# Refining a helical minibinder against a copper-binding protein

The target was a four-helix bundle copper-binding protein from Thermaceae. Its binding site lay along helices, where greasy side chains sat among polar and acidic ones. The binder was a 63-residue minibinder with two helices.

Target sequence: MNHLRPAGSSFNSASRRPELPAGSGPKGRISGGPAMQHSSQHHTHGTTGMSPAMQACIEACGQCHDVCLTTVQHCLQHGGQHVEPAHMTIMMDCVQICETAKDFMLRGSRLHAQVCRACAEVCEACAQSCEAIDDPDGAMRACADACRRCAQECRRMAQAA

Starting binder: MSKRRRKKYKILKKIAKQLREILRKYRKEGKDKKLIRVYERLYRWVQRMIRKIEEADKMEKKR

Co-folded model of the target and the binder:
């Protein structure tokens, strides 16, 4: 009989300390890159329970949601290829999954990584659908760019679990 | 209602109107049932999003 003993009754986060104070090795301690200091990070940074990576993912999901909604309106006005059923469906899928992933992250759900994995896949498919449409206005490229950025952030969030 | 939420609401209302017009046209033209069904599902999803915003606005205004 091989099953795990239920362990998490104690709130000890002792295994949360990834670094031992080795005190050597500049290779493994290349920290404080100038780009990090270059951002206007102030003491509002490091809100309890939310990493900069998660904050970036939340922002990307919100932006992607908003851009996809506006782009649906754009597509409906143009007609033709813009309203192909598969395209319309993936656009609305993207709108919904981005808001859902954002809500899971904002709520601190332990399952946010799984939702982010799905979100990344939907956003990639949406970007591909947008890129396939010949649109001289640039709206489809802008939407695809937002979707690919969101997919990248969501993949990072899904991997960091 | 926040500024972002009001903007989203207005966009969703326009999308719902456009979908209704497209559905009316497709039904009149006798378009394929599968195509019409996709648009009916999209319309229902958009209406659901609109209702969620309206319900949230009602809850914020209650005293």
């Amino acid at each position: 009989m091989n099953h795990l003993r239920p362990a998490g009754s104690s709130f000890n986060s002792a295994s949360r300390r990834p670094e031992l104070p080795a005190g050597s090795g500049p290779k493994g301690r290349i920290s404080g890159g100038p780009a990090m200091q270059h951002s206007s990070q102030h003491h509002t940074h490091g809100t309890t329970g939310m990493s900069p990576a998660m904050q970036a993912c939340i922002e990307a999901c919100g932006q992607c949601h908003d851009v996809c909604l506006t782009t649906v309106q754009h597509c409906l006005q143009h007609g033709g290829q813009h309203v192909e059923p598969a395209h319309m469906t993936i656009m609305m899928d993207c709108v919904q999954i981005c808001e859902t992933a954002k809500d899971f992250m904002l709520r601190g759900s332990r399952l946010h990584a799984q939702v982010c994995r799905a979100c990344a896949e939907v956003c990639e498919a949406c970007a591909q659908s947008c890129e396939a449409i010949d649109d001289p206005d640039g709206a489809m490229r802008a939407c695809a760019d937002a979707c690919r950025r969101c997919a990248q952030e969501c993949r990072r969030m899904a991997q960091a679990a | 209602m926040s500024k972002r939420r009001r903007k989203k609401y207005k966009i969703l209302k326009k999308i719902a109107k456009q979908l209704r017009e497209i559905l009316r046209k497709y039904r009149k033209e006798g378009k394929d049932k599968k195509l019409i069904r996709v648009y009916e599902r999209l319309y229902r999803w958009v209406q659901r999003m609109i209702r969620k915003i309206e319900e949230a606005d009602k809850m914020e205004k209650k005293r």

All structures and binding changes here came from computer predictions, and none was measured. Each candidate was built from, and compared with, the best design so far, called the reference. Edits always refer to binder residues.

## 1. Arg4Asn/Lys14Leu/Ile15Trp

Arg4Asn/Lys14Leu/Ile15Trp likely made a much looser binder than the starting design. No reliable binding arrangement emerged. Arg4 had formed a salt bridge with target Asp66, Lys14 had rested on target Gln73, and Ile15 had nestled among target Leu69, Val72, Gln73 and Leu76. Tryptophan may have been too bulky there, though any of the edits could have contributed.

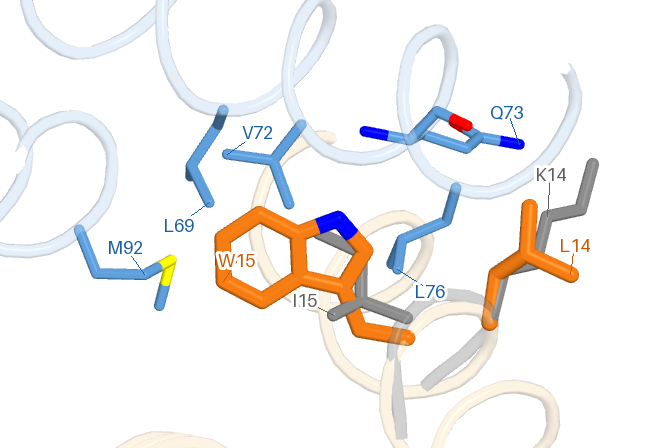
Ile15Trp and Lys14Leu overlaid on the earlier pose near target Leu69, Val72, Gln73 and Leu76, with old side chains gray, new ones orange and target residues blue. Here and below, any dashes link polar atoms that lie close in one sampled model; a bond that most other predictions lack is treated as absent in the text.

## 2. Arg4Tyr/Val46Ala

With Arg4Tyr/Val46Ala, predicted binding stayed about flat, so the reference stood. Tyr4 hydrogen-bonded to and lay against target Asp66, giving up the salt bridge but removing a positive charge near target Lys102. Ala46 lost valine's faint contact with target Met92. Gains and losses may have cancelled.

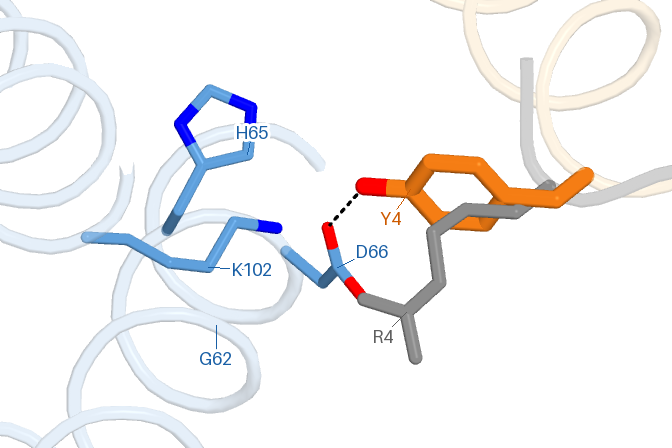
Arg4Tyr near target His65, Asp66 and Lys102.

## 3. Arg4Leu/Tyr39Val/Val46Met

The modelled interaction suffered badly with Arg4Leu/Tyr39Val/Val46Met. The binder's placement became uncertain, obscuring the cause. Leucine could offer target Asp66 neither charge nor hydrogen bond, valine could not reproduce Tyr39's hydrogen bond to the backbone of target Val83, and methionine added length near target Met92.

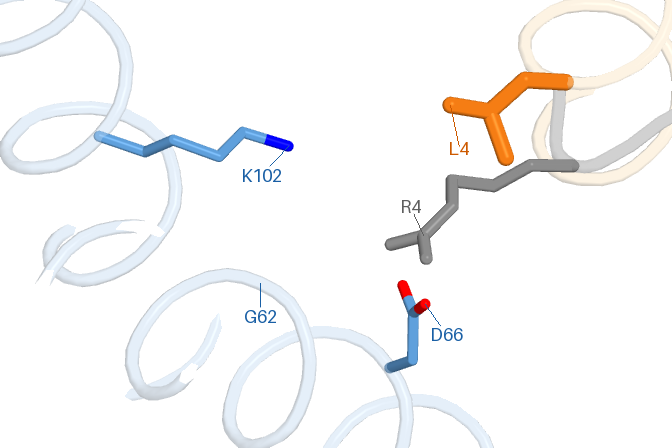
Arg4Leu near target Asp66 and Lys102.

## 4. Arg4Tyr/Gln18Leu/Lys62Ala

Arg4Tyr/Gln18Leu/Lys62Ala left predicted affinity higher, and this candidate became the reference. Tyr4 again engaged target Asp66. Leu18 kept glutamine's contact with target Leu76 and also reached Gln77, while binder position 62 had no lasting contact before or after. Pairing leucine with leucine plausibly buried more greasy surface, but no edit was tested alone.

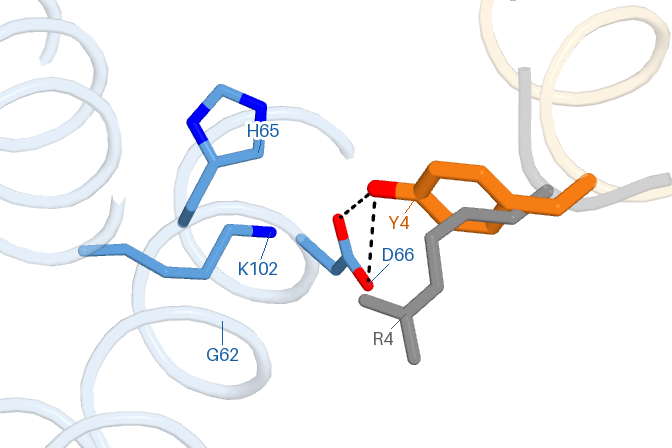
Arg4Tyr beside target His65, Asp66 and Lys102.

## 5. Lys8Arg/Tyr26Leu/Leu42Ala

Against the new reference, Lys8Arg/Tyr26Leu/Leu42Ala likely lost heavily on binding. No dependable complex was predicted. Lys8 had hydrogen-bonded to target His65, leaned on Leu69 and formed a salt bridge with Glu99; arginine kept the charge but changed the shape. Tyr26 had only grazed target Val83, whereas Leu42 had covered target Met88 and Met92, which alanine was probably too short to do.

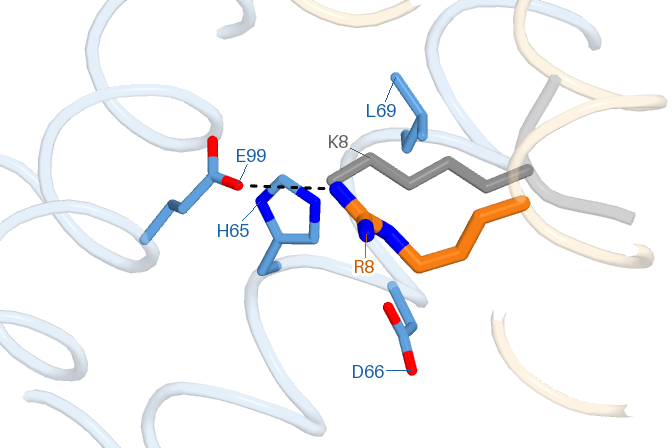
Lys8Arg near target His65, Leu69 and Glu99.

## 6. Lys8Tyr/Lys14Tyr/Tyr39Gly

Lys8Tyr/Lys14Tyr/Tyr39Gly was predicted to make a far looser binder. Its position on the target was unresolved. The edits removed the charge facing target Glu99, put a ring beside target Gln73 and deleted the side chain lying against target Met88. Glycine also tends to destabilize helices.

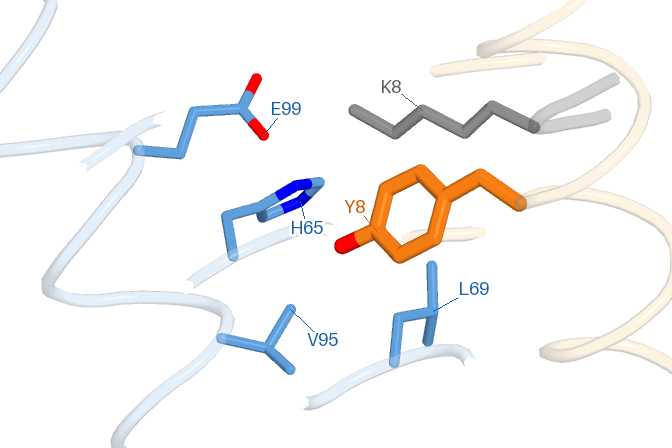
Lys8Tyr near target His65, Leu69 and Glu99.

## 7. Lys8Tyr/Leu12Ile/Leu18Lys

When Lys8Tyr/Leu12Ile/Leu18Lys was applied, expected binding fell sharply. Again no trustworthy arrangement appeared. Besides forfeiting the salt bridge to target Glu99, the candidate changed the branching of a side chain touching target Leu69 and placed a charge beside greasy target Leu76. Each was a possible cost.

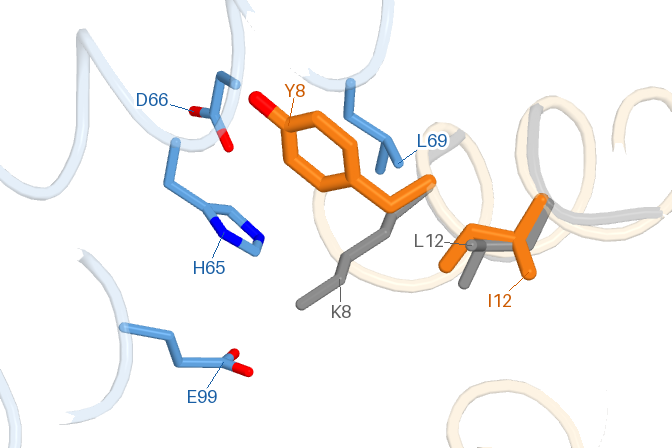
Lys8Tyr and Leu12Ile overlaid on the earlier pose near target His65, Leu69 and Glu99.

## 8. Val38Trp/Tyr39Ile

The predicted interaction suffered with Val38Trp/Tyr39Ile. Trp38 kept valine's contact with target Pro85, spread onto Met88 and Thr89, and hydrogen-bonded to Thr89. However, Ile39 lost tyrosine's hold on target Val83 and Met88, and the binder's Lys8 lost its hydrogen bond to target His65. The added contacts apparently did not cover these losses.

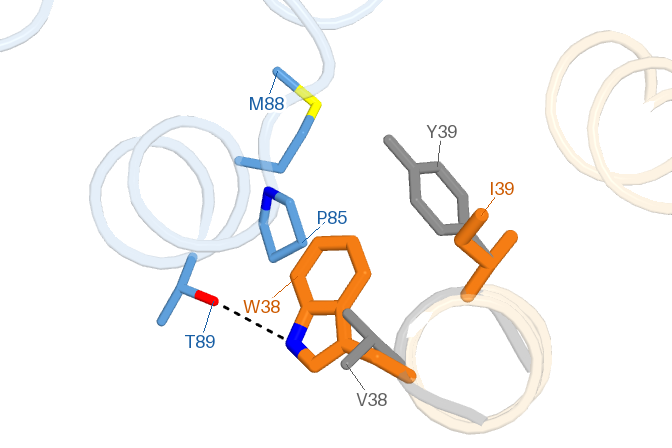
Val38Trp and Tyr39Ile near target Pro85, Met88 and Thr89, with the old binder superposed on the new pose.

## 9. Tyr4Phe/Lys8Ala/Leu12Val

It seemed that Tyr4Phe/Lys8Ala/Leu12Val left computed affinity much lower. Lacking a hydroxyl, Phe4 no longer held target Asp66. Ala8 lost the links to target His65 and Glu99 and merely brushed Leu69, which Val12 still touched. Stripping the polar anchors from this end of helix 1 was the likeliest explanation.

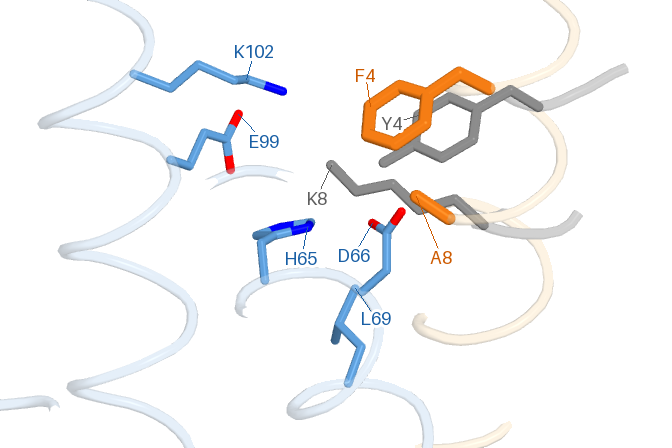
Tyr4Phe and Lys8Ala near target His65, Asp66, Leu69 and Glu99.

## 10. Tyr39Phe

Tyr39Phe likely won on binding and became the reference. Removing the hydroxyl cost the hydrogen bond to the backbone of target Val83, but the ring stayed on Met88 and now also rested on Pro85. This single edit suggested that the patch valued a well-seated nonpolar ring above that hydrogen bond.

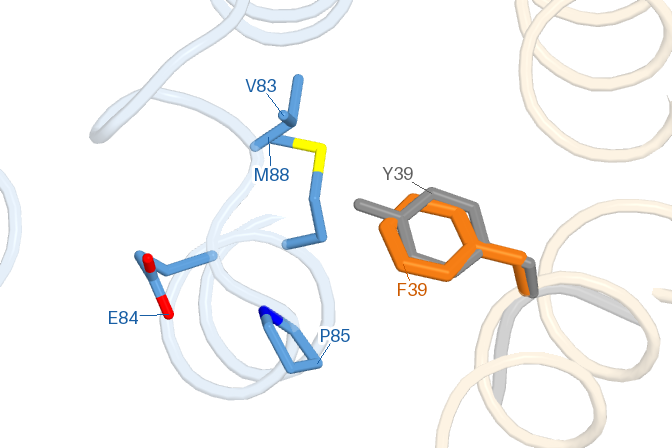
Tyr39Phe near target Val83, Pro85 and Met88.

## 11. Ile11Phe

Ile11Phe likely made the binder much looser than the reference. Ile11 had sat against target Leu69, and with phenylalanine the complex could not be modelled convincingly. Both residues are hydrophobic, so the ring's size or shape was the probable obstacle.

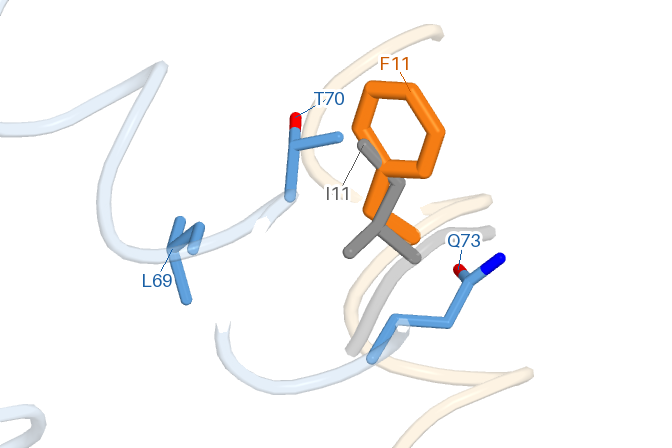
Ile11Phe near target Leu69, Thr70 and Gln73.

## 12. Ile15His

With Ile15His, predicted binding went down. His15 kept isoleucine's contacts with target Leu69, Val72, Gln73 and Leu76 and added hydrogen bonding to the backbone of Leu69 and Gln73. Elsewhere, the binder's Leu12 left target Leu69 and its Phe39 left target Pro85. A polar ring seemed a poor match for this largely greasy patch, even with hydrogen bonds.

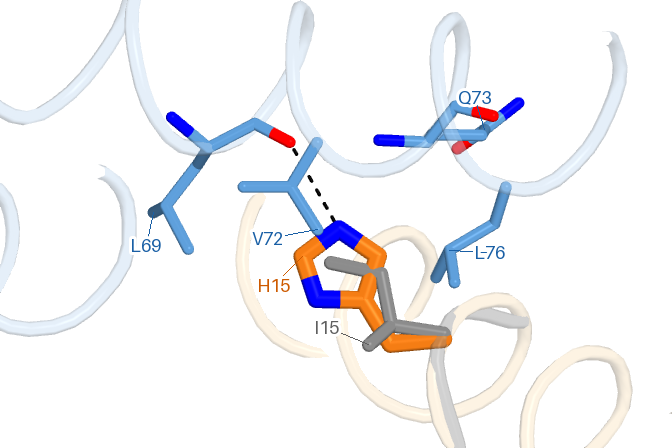
Ile15His among target Leu69, Val72, Gln73 and Leu76.

## 13. Lys8Asp

The computed interaction weakened with Lys8Asp. Asp8 still hydrogen-bonded to target His65 and touched Leu69, but lost the salt bridge with Glu99 and brought negative charge close to Asp66. The binder's Lys7 paired with target Asp66, while its Tyr4 let go. This acidic neighbourhood appeared to prefer a positive charge at position 8.

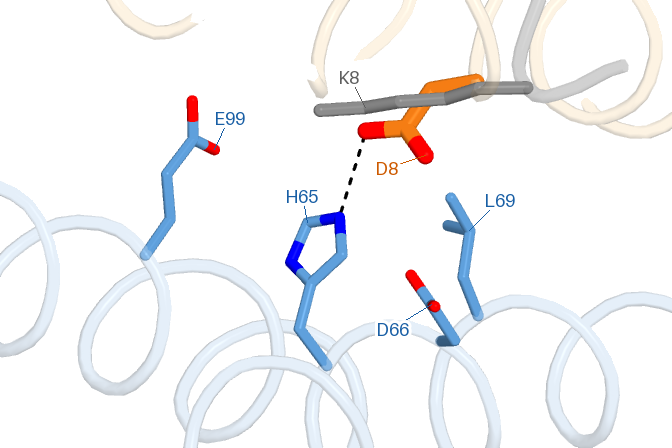
Lys8Asp near target His65, Asp66, Leu69 and Glu99.

## 14. Lys8Glu/Leu12Arg

Lys8Glu/Leu12Arg appeared to leave predicted affinity lower. The binder shifted, and Glu8 only skimmed target His65 and Leu69, with no salt bridge to Glu99. Arg12 kept leucine's contact with target Leu69 and took over the hydrogen bond to His65. Moving the positive charge one helical turn along apparently did not replace Lys8.

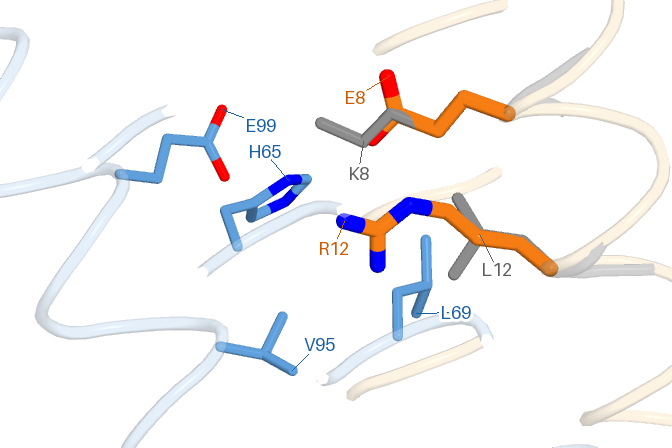
Lys8Glu and Leu12Arg near target His65, Leu69 and Glu99, with the old binder superposed on the new pose.

## 15. Tyr4Gly/Lys14Arg/Leu18Val

Against the reference, Tyr4Gly/Lys14Arg/Leu18Val likely lost on binding by a wide margin. Gly4 gave up target Asp66, and the shorter Val18 touched target Leu76 but no longer Gln77. Arg14 lay on target Gln73 as lysine had, so suspicion fell mainly on the two trimmed side chains.

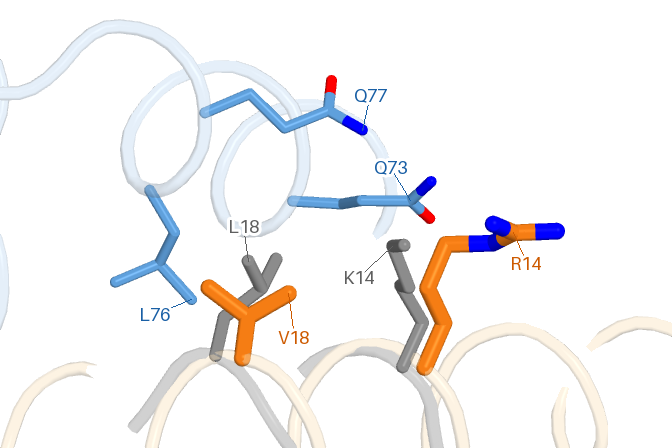
Leu18Val and Lys14Arg near target Gln73, Leu76 and Gln77.

## 16. Tyr26Thr/Trp45Tyr

Tyr26Thr/Trp45Tyr was expected to make a looser binder. Thr26 lost a marginal contact with target Val83, while Tyr45 kept tryptophan's contact with target Gln96 and added Met92. The binder moved, however, pulling its Ile11 off target Leu69 and its Phe39 off target Pro85 and Met88. Those distant losses may have outweighed the local gain.

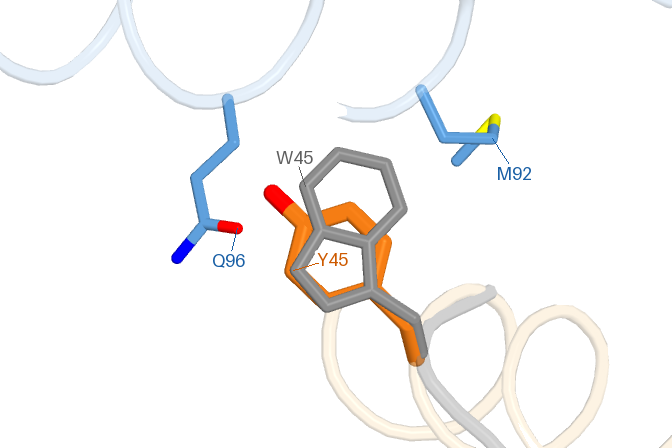
Trp45Tyr near target Met92 and Gln96, with the old binder superposed on the new pose.

## 17. Ile11Tyr/Ile15Met

Once Ile11Tyr/Ile15Met was applied, modelled binding dropped steeply. Tyr11 lay on target Thr70 and Gln73 instead of Leu69, and Met15 kept isoleucine's contacts except target Leu76. The binder's Phe39 traded target Pro85 for Leu76, and its Trp45 left target Gln96. As with Ile11Phe, a ring at position 11 seemed ill-fitting, though methionine may have shared the blame.

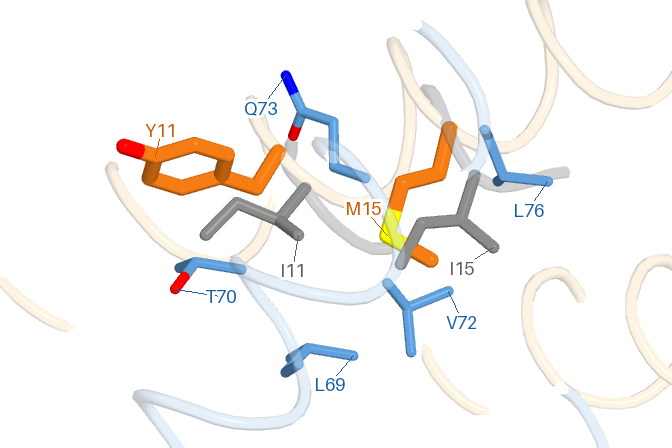
Ile15Met and Ile11Tyr near target Leu69, Thr70, Gln73 and Leu76.

## 18. Val38Leu

The predicted interaction was essentially unaffected by Val38Leu, and the edit was not kept. Leucine rested on target Pro85 as valine had. The binder's Phe39 lost target Pro85, while its Lys8 and Ile22 settled against target His65 and Leu76, respectively. Either aliphatic side chain seemed adequate here.

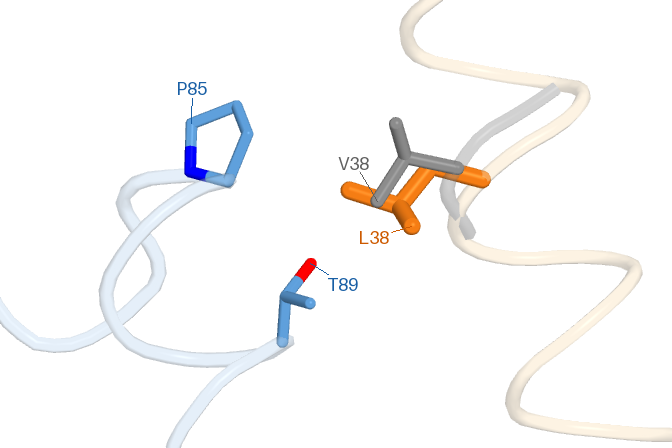
Val38Leu near target Pro85 and Thr89.

## 19. Ile22Leu/Trp45Asn

It seemed that Ile22Leu/Trp45Asn left predicted affinity higher, making this candidate the reference. Ile22 had only grazed target Leu76 and Val83, whereas Leu22 sat firmly on Val83. Asn45 kept just a trace of tryptophan's contact with target Gln96, and the binder shifted. Better hydrophobic seating, relief from a bulky ring, or both could have explained the gain.

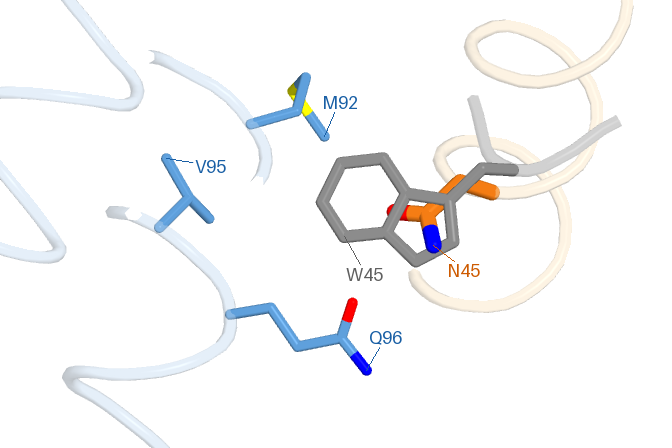
Trp45Asn near target Met92, Val95 and Gln96.

## The resulting design

The last candidate was the best overall, carrying Arg4Tyr/Gln18Leu/Ile22Leu/Tyr39Phe/Trp45Asn/Lys62Ala. Its interface was modelled with confidence, and it was predicted to bind far better than the starting design.

Final binder: MSKYRRKKYKILKKIAKLLRELLRKYRKEGKDKKLIRVFERLYRNVQRMIRKIEEADKMEKAR

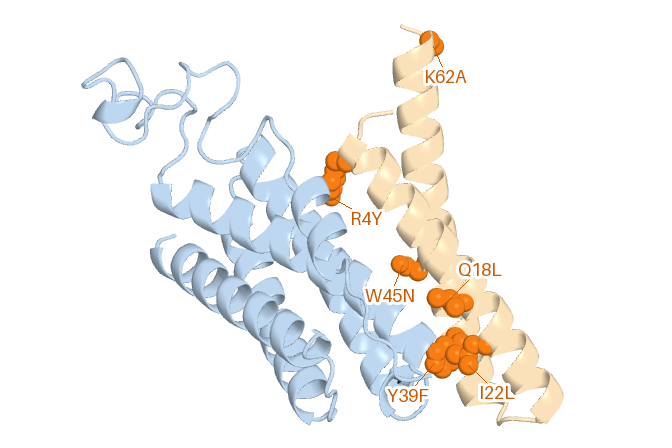
The whole final complex, with the target pale blue, the binder pale orange and side chains that differ from the start as orange spheres.

## What this target wanted

The predictions favored a polar anchor followed by a long hydrophobic strip on helix 1. The anchor comprised Tyr4, hydrogen-bonding to target Asp66, and Lys8, linking target His65 and Glu99. The strip used aliphatic side chains: Ile11 and Leu12 on target Leu69, Ile15 between target Leu69 and Leu76, Leu18 and Leu19 on target Leu76, and Leu22 on target Val83. Lys14 flanked it against target Gln73.

On helix 2, the predictions favored nonpolar cover for target Pro85, Met88 and Met92, supplied by the binder's Leu35, Val38, Phe39, Leu42 and Val46. Position 39 did best with phenylalanine, position 38 accepted valine or leucine, and position 45 could do without a large ring, at least alongside Leu22.

The predictions argued against acidic residues at binder position 8 and rings at positions 11 and 15. Less certainly, because the edits came in groups, they disfavored losing the hydrogen-bonding group at position 4 or shrinking positions 18, 39 and 42. Extra contacts offered no guarantee, since several candidates gained them locally while loosening their modelled hold elsewhere.